The target is an acyl-CoA thioesterase from Halobacteriales.

Target sequence: MSQTEPFTTEIAVRYRDLDPENHVNNAVYGTYIEQARLTYLDHVLEKAADDSRVVIAHLSIDYQRPVTLSDESVAVTVRTTELNDSSIPMEFELRTSDGIAATGESVMVTVDEDGDPRPIPSAWRDRITSFEPAL

Starting binder sequence: GIKRLVLDLVRVDPDGDREFKVTAWREGDEEPTTRPVRVLAADAAPSELTPDEIERLLEAVLR

Folding the sequences together gives this model.
Amino acid sequence: MSQTEPFTTEIAVRYRDLDPENHVNNAVYGTYIEQARLTYLDHVLEKAADDSRVVIAHLSIDYQRPVTLSDESVAVTVRTTELNDSSIPMEFELRTSDGIAATGESVMVTVDEDGDPRPIPSAWRDRITSFEPAL
Amino acid sequence: GIKRLVLDLVRVDPDGDREFKVTAWREGDEEPTTRPVRVLAADAAPSELTPDEIERLLEAVLR
Repeated sequence: MSQTEPFTTEIAVRYRDLDPENHVNNAVYGTYIEQARLTYLDHVLEKAADDSRVVIAHLSIDYQRPVTLSDESVAVTVRTTELNDSSIPMEFELRTSDGIAATGESVMVTVDEDGDPRPIPSAWRDRITSFEPAL
Repeated sequence: GIKRLVLDLVRVDPDGDREFKVTAWREGDEEPTTRPVRVLAADAAPSELTPDEIERLLEAVLR
């Protein structure tokens, strides 16, 4: 796995994403972030993703410029910023050809079958630290 | 427009329903709008916040 460039996935802008003013609806930015997070986890964790369930404890989005259909796609950069005992903060950057459209942060918490926080599985730690050596 | 949106999980109820505190800052406003928003448990266990659930939460506070 490459660890020198940030993980980035491209998400197509669709007509159904637009509000009546022909801008991507602000709620849909959150959808792009969560789709990118899931793509990142699938790529980094592979089958180890089955070791634990997660809940999203926090999501924040700072909107900087609109996204339109003519942008065609949004490049979403994803990185893990910390590995706590049970939580995994992540950062996101949404870019178009015009620059940064938004930035975001999320915190996911690994949980047991009852929904209580549990330690991050060792396989997750190993794979994320291999993918993100700056941690 | 909106400058900033924050979703914070407040609790997960025993049946799997979730409550979020959702806060939005609009351009020109000095004070944000904050609302509690509930996400009902799906048929499957609610182990993560799905893209559709995020959209519903964001629409609830932005509407």

All structures and binding outcomes described here are computed, not measured.

## Variant 1

The starting binder is the first template, the design to beat. Its Leu7 and Leu9 form backbone hydrogen bonds with target Leu59 and Ala57, respectively, and pack against them. Does Leu7Tyr + Leu9Ile strengthen the predicted hold on the target?

No, predicted binding gets much weaker. Both new residues keep those interactions, so the contacts do not explain the loss.

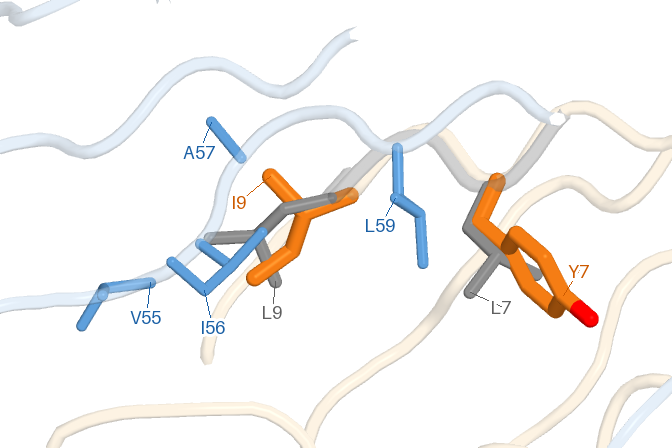
Leu7Tyr + Leu9Ile near target Val55, Ile56, Ala57 and Leu59, with old side chains gray, new ones orange and target residues blue. Dashes in these pictures mark polar contacts in a single prediction; a bond that most other predictions lack is treated as absent in the text.

## Variant 2

Binder Val6 grazes target His58, Leu59 and Ser60, while binder Asp29 has no steady contact. Does Val6Ile + Asp29Glu favour predicted binding or disfavour it?

Neither, it seems, and the template stays. Ile6 remains peripheral and Glu29 stays out of contact, so these conservative changes probably have little to act on.

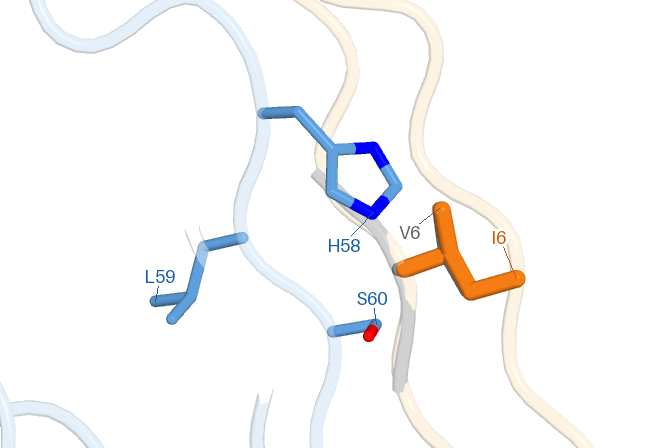
Val6Ile beside target His58, Leu59 and Ser60.

## Variant 3

Glu48, in a binder loop, only brushes target Arg37, Leu38 and Val54. How does Glu48Asp alter modelled recognition of the target?

Recognition is predicted to worsen, so Glu48 stays. Asp48 forms a salt bridge with target Arg37 and packs against Val54, but also sits near the target's Glu34. Repulsion between the acids may outweigh the gains in this setting.

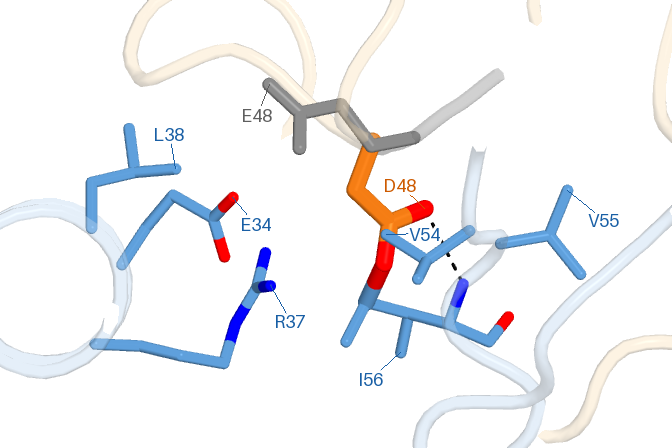
Glu48Asp with target Glu34, Arg37, Leu38 and Val54.

## Variant 4

Binder Ser47 lightly touches target Arg53, Val54 and Val55, and Leu58, on the binder's helix, rests on target Ala27. Would Ser47Lys + Leu58Phe be expected to hurt binding?

No, it is predicted to help, and this becomes the template. Phe58 reaches target Leu59 and Ile61 as well as Ala27, while Lys47 only skims target Val54. The ring plausibly fills a hydrophobic space between the target's helix and strand, though neither substitution is tested alone.

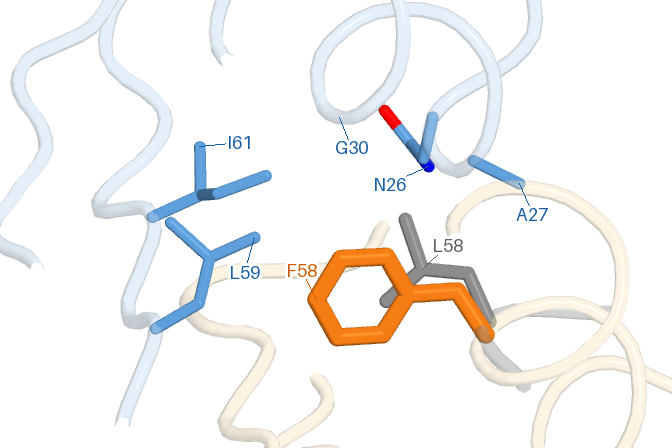
Leu58Phe among target Asn26, Ala27, Gly30, Leu59 and Ile61.

## Variant 5

In this template, binder Glu48 pairs with target Arg37, lies near Glu34 and packs against Val54. Is Glu48Asp predicted to be an improvement here?

Yes, an improvement, and it is carried forward. Asp48 keeps those contacts and adds a backbone hydrogen bond to target Val54, while binder Leu62 gains packing on target Asn26. The same substitution lost in variant 3, so its value apparently depends on how the surrounding loop is seated.

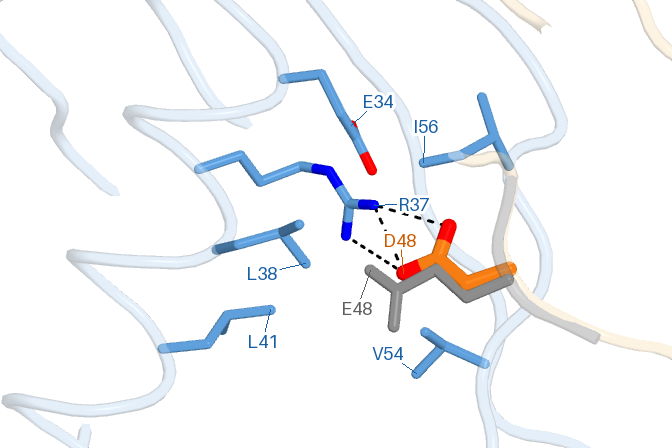
Glu48Asp with target Glu34, Arg37, Val54 and Ile56.

## Variant 6

Binder Arg4 forms a salt bridge with target Asp62, binder Leu9 pairs with target Ala57, and binder Ala45 grazes target Arg53 and Glu113. After Arg4Trp + Leu9Asn + Ala45Ser, does predicted binding go down?

Yes, steeply, and the variant cannot be placed reliably on the target. Removing both a charge pair and a hydrophobic side chain may undermine the binder's strand, but the blame cannot be divided.

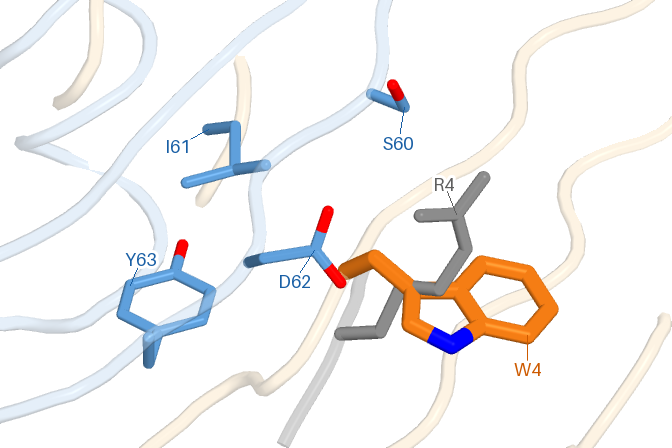
Arg4Trp near target Ser60, Ile61, Asp62 and Tyr63, with the variant laid onto the template's pose.

## Variant 7

Binder Asp48 engages target Arg37 and Val54, binder Leu49 is peripheral, and binder Phe58 covers target Ala27, Gly30, Leu59 and Ile61. Does Asp48Glu + Leu49Tyr + Phe58Trp strengthen the modelled grip?

No, predicted binding gets far weaker. Glu48 and Trp58 have no steady contacts, and Tyr49 merely brushes target Glu34. Tryptophan may be too large for the space phenylalanine fills, although all three substitutions could contribute.

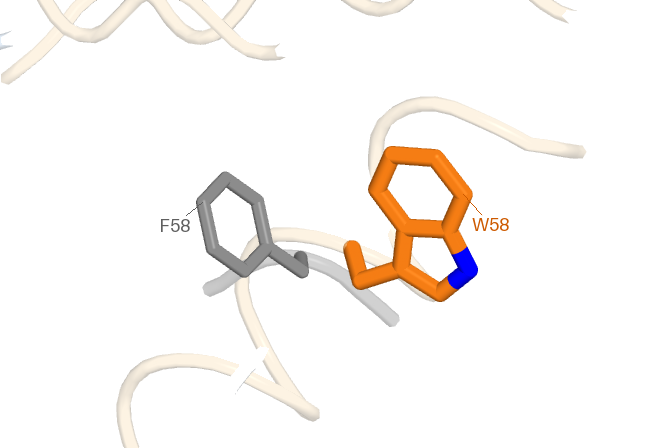
Phe58Trp, with the old binder laid onto the new pose and no target residue close enough to draw.

## Variant 8

Binder Lys3 makes a backbone hydrogen bond with target Tyr63. Is Lys3Val predicted to favour binding or disfavour it?

Neither, it appears, so Lys3 remains. Val3 makes the same bond, suggesting that this position contributes mainly through its backbone.

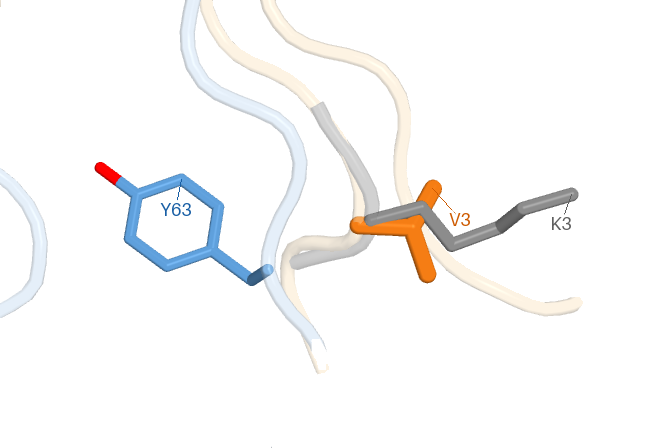
Lys3Val beside target Tyr63.

## Variant 9

Binder Leu5 packs against target Asn26 and Tyr63 and pairs with the backbone of Ile61. Binder Lys47 skims target Val54 and Val55. How does Leu5Tyr + Lys47Arg alter predicted recognition?

It worsens greatly. Tyr5 keeps the backbone bond but packs on target Ile61 instead, and Arg47 stays peripheral. Binder Glu55 and Leu62 lose their packing, so the larger ring may be nudging the binder's helix away.

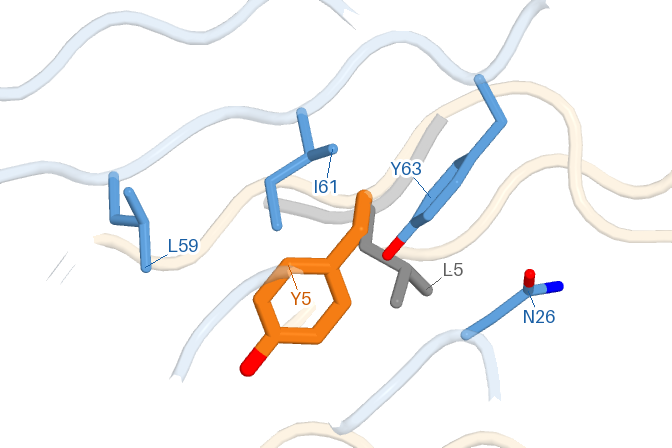
Leu5Tyr among target Asn26, Leu59, Ile61 and Tyr63.

## Variant 10

Binder Ala45 grazes target Arg53 and Glu113, binder Glu55 lies against target Ala27 and Thr31, and binder Leu57 has no steady contact. Would Ala45Gly + Glu55Arg + Leu57Ala hurt binding in the model?

No, it should help, and it becomes the template. Arg55 packs on target Val28 and Thr31, while the binder's Gly45 and Ala57 make no steady contact. Binder Pro46 and Lys47 gain hydrogen bonds through their backbones to target Val54 and Arg37, respectively. Binder Asp48 leaves both its salt bridge and its closeness to target Glu34 behind. Glycine's flexibility may let the loop settle differently, but no substitution is isolated.

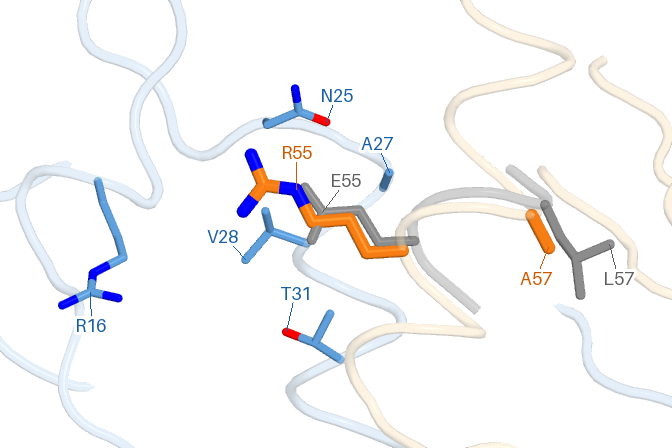
Glu55Arg + Leu57Ala near target Arg16, Ala27, Val28 and Thr31.

## Variant 11

Ile54, on the binder's helix, packs against target Gly30, Glu34 and Leu59. Is Ile54Phe predicted to improve on the template?

No, it is a large step backward. Phe54 keeps target Gly30 and Leu59 but loses Glu34, and binder Ile2, Leu5 and Leu9 each lose some packing. The site seems shaped for a compact, branched side chain, with a ring disturbing the wider fit.

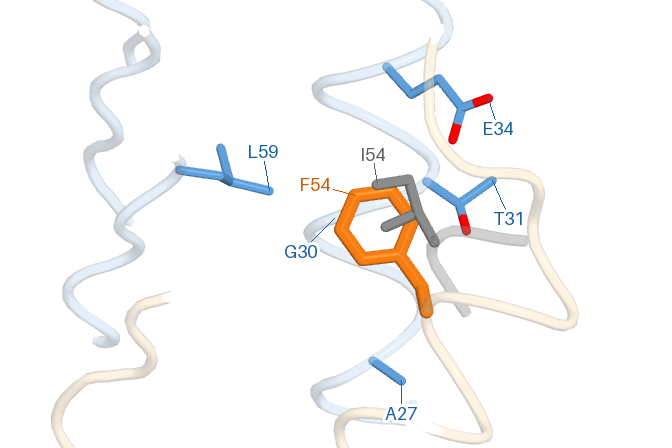
Ile54Phe among target Ala27, Gly30, Thr31, Glu34 and Leu59.

## Variant 12

Binder Asp48 now packs against target Val55 and Ile56 and hydrogen-bonds to the latter's backbone. After Asp48Ser, is binding expected to go down?

No, it is predicted to stay about level, and Asp48 is kept. Ser48 hydrogen-bonds to target Glu34 and packs on Leu38. One polar contact seems to replace another, so this template probably does not need the charge.

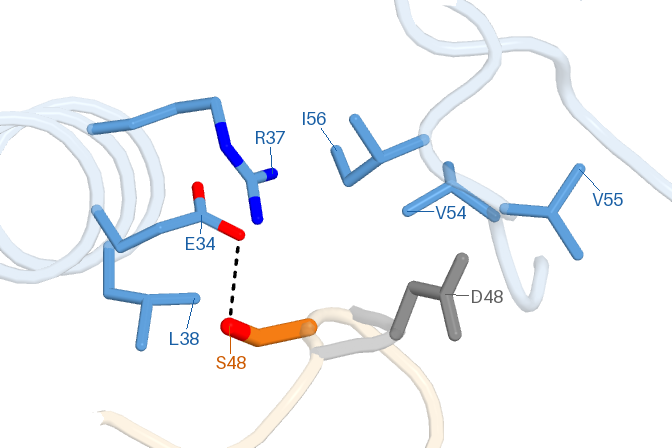
Asp48Ser with target Glu34, Leu38, Val55 and Ile56.

## Variant 13

Binder Arg4 pairs with target Asp62, binder Leu7 bonds to the backbone of target Leu59, and binder Phe58 spans the target's helix and strand. Does Arg4Asn + Leu7Val + Phe58Val strengthen predicted binding?

No, it weakens it sharply. Asn4 hydrogen-bonds to target Ile61 and Asp62 but cannot form the salt bridge. Val7 keeps its backbone bond, and Val58 reaches only target Ala27. Lost charge pairing and lost hydrophobic bulk could both matter.

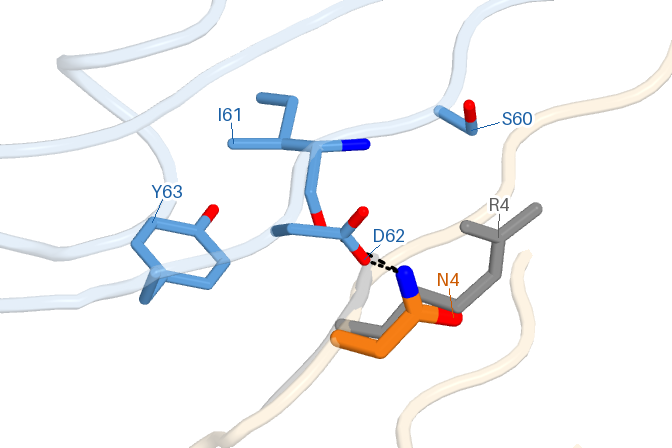
Arg4Asn near target Ser60, Ile61, Asp62 and Tyr63.

## Variant 14

Binder Ile54 sits on target Gly30, Glu34 and Leu59, and binder Leu62 on target Asn26 and Ala27. Does Ile54Met + Leu62Ala favour modelled binding or disfavour it?

It disfavours it. Met54 loses target Glu34, as Phe54 did, and Ala62 has no steady contact. Alanine is probably too short to anchor the helix's end, though either substitution may be responsible.

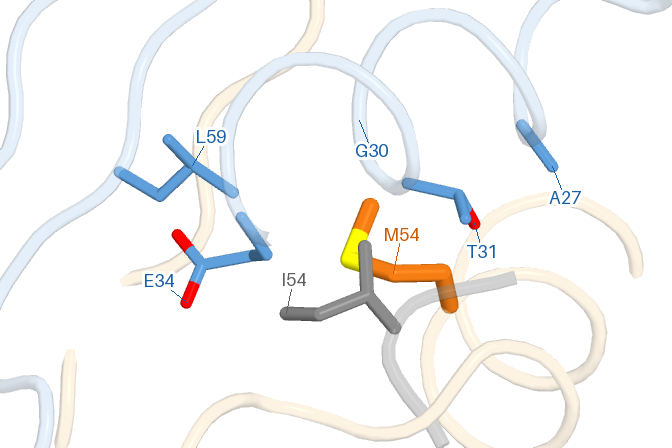
Ile54Met among target Gly30, Thr31, Glu34 and Leu59.

## Variant 15

Binder Leu7 pairs with target Leu59, while binder Pro51 nestles against target Thr31, Glu34, Gln35 and Leu38. How does Leu7Tyr + Pro51Gln alter computed recognition?

Recognition is predicted to worsen markedly. Tyr7 adds packing on target Leu59, but Gln51 only grazes target Val28 and Thr31. Losing proline's snug, rigid ring is a plausible cause, although Tyr7 also featured in the large loss of variant 1.

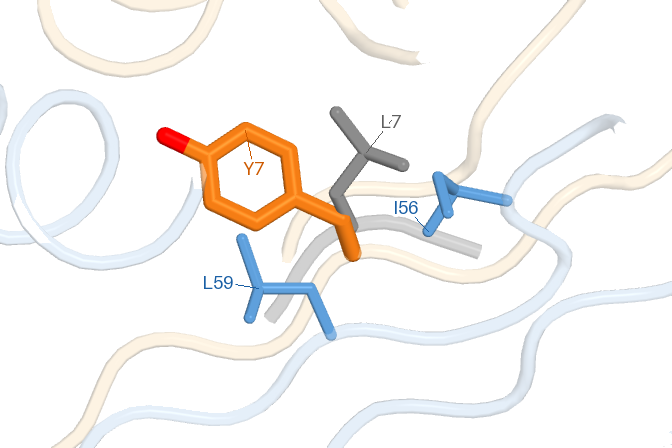
Leu7Tyr beside target Ile56 and Leu59.

## Variant 16

Binder Leu7's only steady contact is its backbone bond to target Leu59. Would Leu7Val alone be expected to hurt binding?

Yes, it is predicted to hurt badly. The bond survives, but binder Leu5 and Leu9 lose packing on target Tyr63 and Val55, respectively, and binder Pro46 loses its bond to target Val54. Leucine's shape may support neighbouring contacts indirectly.

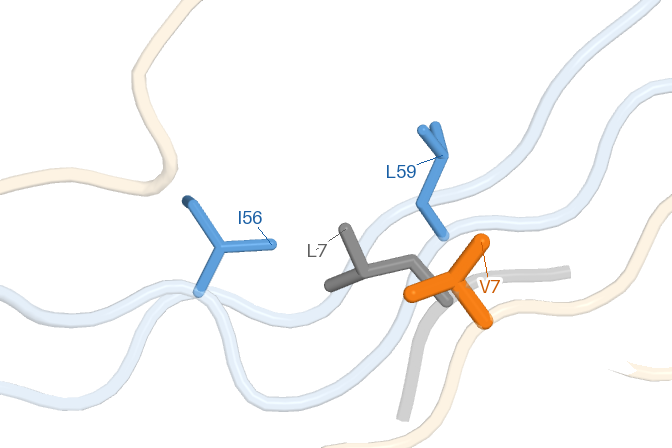
Leu7Val beside target Ile56 and Leu59.

## Variant 17

Binder Lys3 bonds to target Tyr63, and binder Val12 brushes target Val55. Binder Lys47 now packs among target Leu38, Leu41, Ala49, Val54 and Trp124, hydrogen-bonding to the backbones of Ala49 and Ser52. Is Lys3Met + Val12Tyr + Lys47Phe predicted to be an improvement?

No, it is roughly equal and is not adopted. Met3 keeps the backbone bond, and Tyr12 packs on target Val55 and Gly115. Phe47 occupies much the same pocket without lysine's bonds to those backbones. Added hydrophobic packing may offset the lost polar contacts.

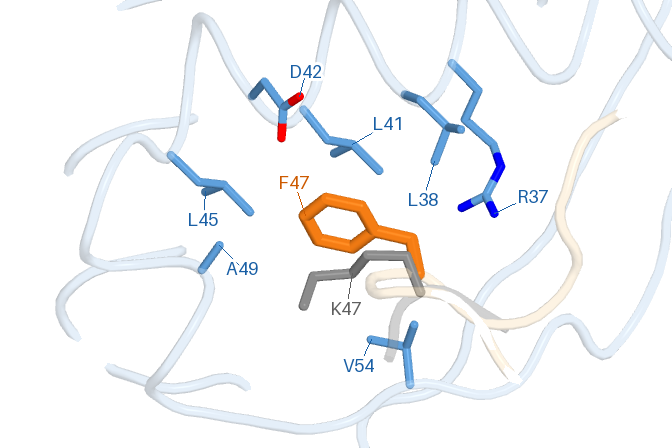
Lys47Phe among target Arg37, Leu38, Leu41, Leu45, Ala49 and Val54.

## Variant 18

Binder Pro46 makes a backbone hydrogen bond with target Val54, and binder Leu62 packs on target Asn26 and Ala27. After Pro46Gln + Leu62Met, does predicted binding go down?

Yes, a long way. Gln46 loses the bond, Met62 has no steady contact, and binder Lys47 loses some pocket packing. Proline may hold the loop in shape, but the substitutions are not separated.

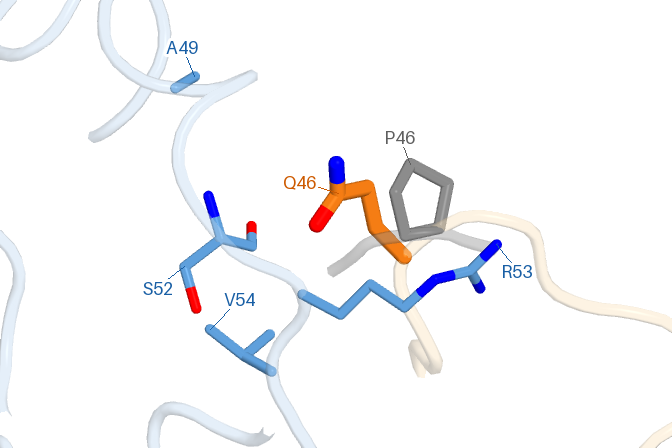
Pro46Gln near target Ala49, Ser52, Arg53 and Val54.

## What the target favours

The best design is variant 10, predicted to bind far better than the start. It carries Ala45Gly + Ser47Lys + Glu48Asp + Glu55Arg + Leu57Ala + Leu58Phe.

Final binder sequence: GIKRLVLDLVRVDPDGDREFKVTAWREGDEEPTTRPVRVLAADAGPKDLTPDEIRRAFEAVLR

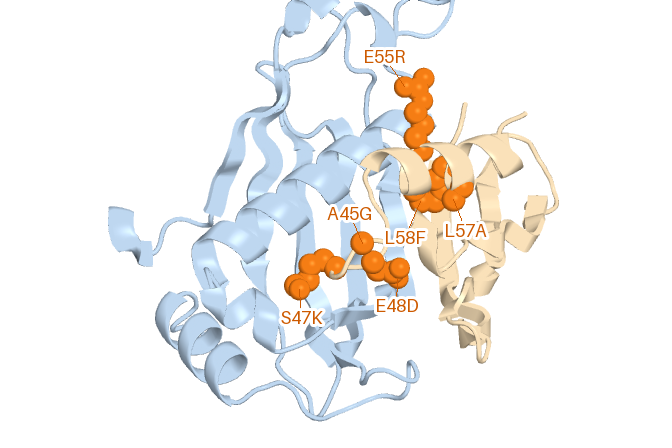
The final complex, with the target pale blue, the binder pale orange and side chains that differ from the start as orange spheres.

The predictions favour a binder strand that pairs with the target's strand from Ala57 to Tyr63. It does best with leucines at binder positions 5, 7 and 9 and with Arg4 facing target Asp62. Position 3 tolerates different side chains.

On the binder's helix, they favour compact Pro51 and Ile54, aromatic Phe58 and aliphatic Leu62 against the target's helix from Asn26 to Leu38, with Arg55 alongside. In the binder's loop, they favour Pro46, a side chain at 47 able to fill the pocket by target Leu38 and Leu41, and a small polar residue at 48.

The clearest changes to avoid are Leu7Val and Ile54Phe, each costly alone. Tyrosine at binder position 5 or 7, tryptophan or valine at 58, and replacements of Arg4, Pro46, Pro51 or Leu62 also accompany predicted losses, though only in combination with other substitutions.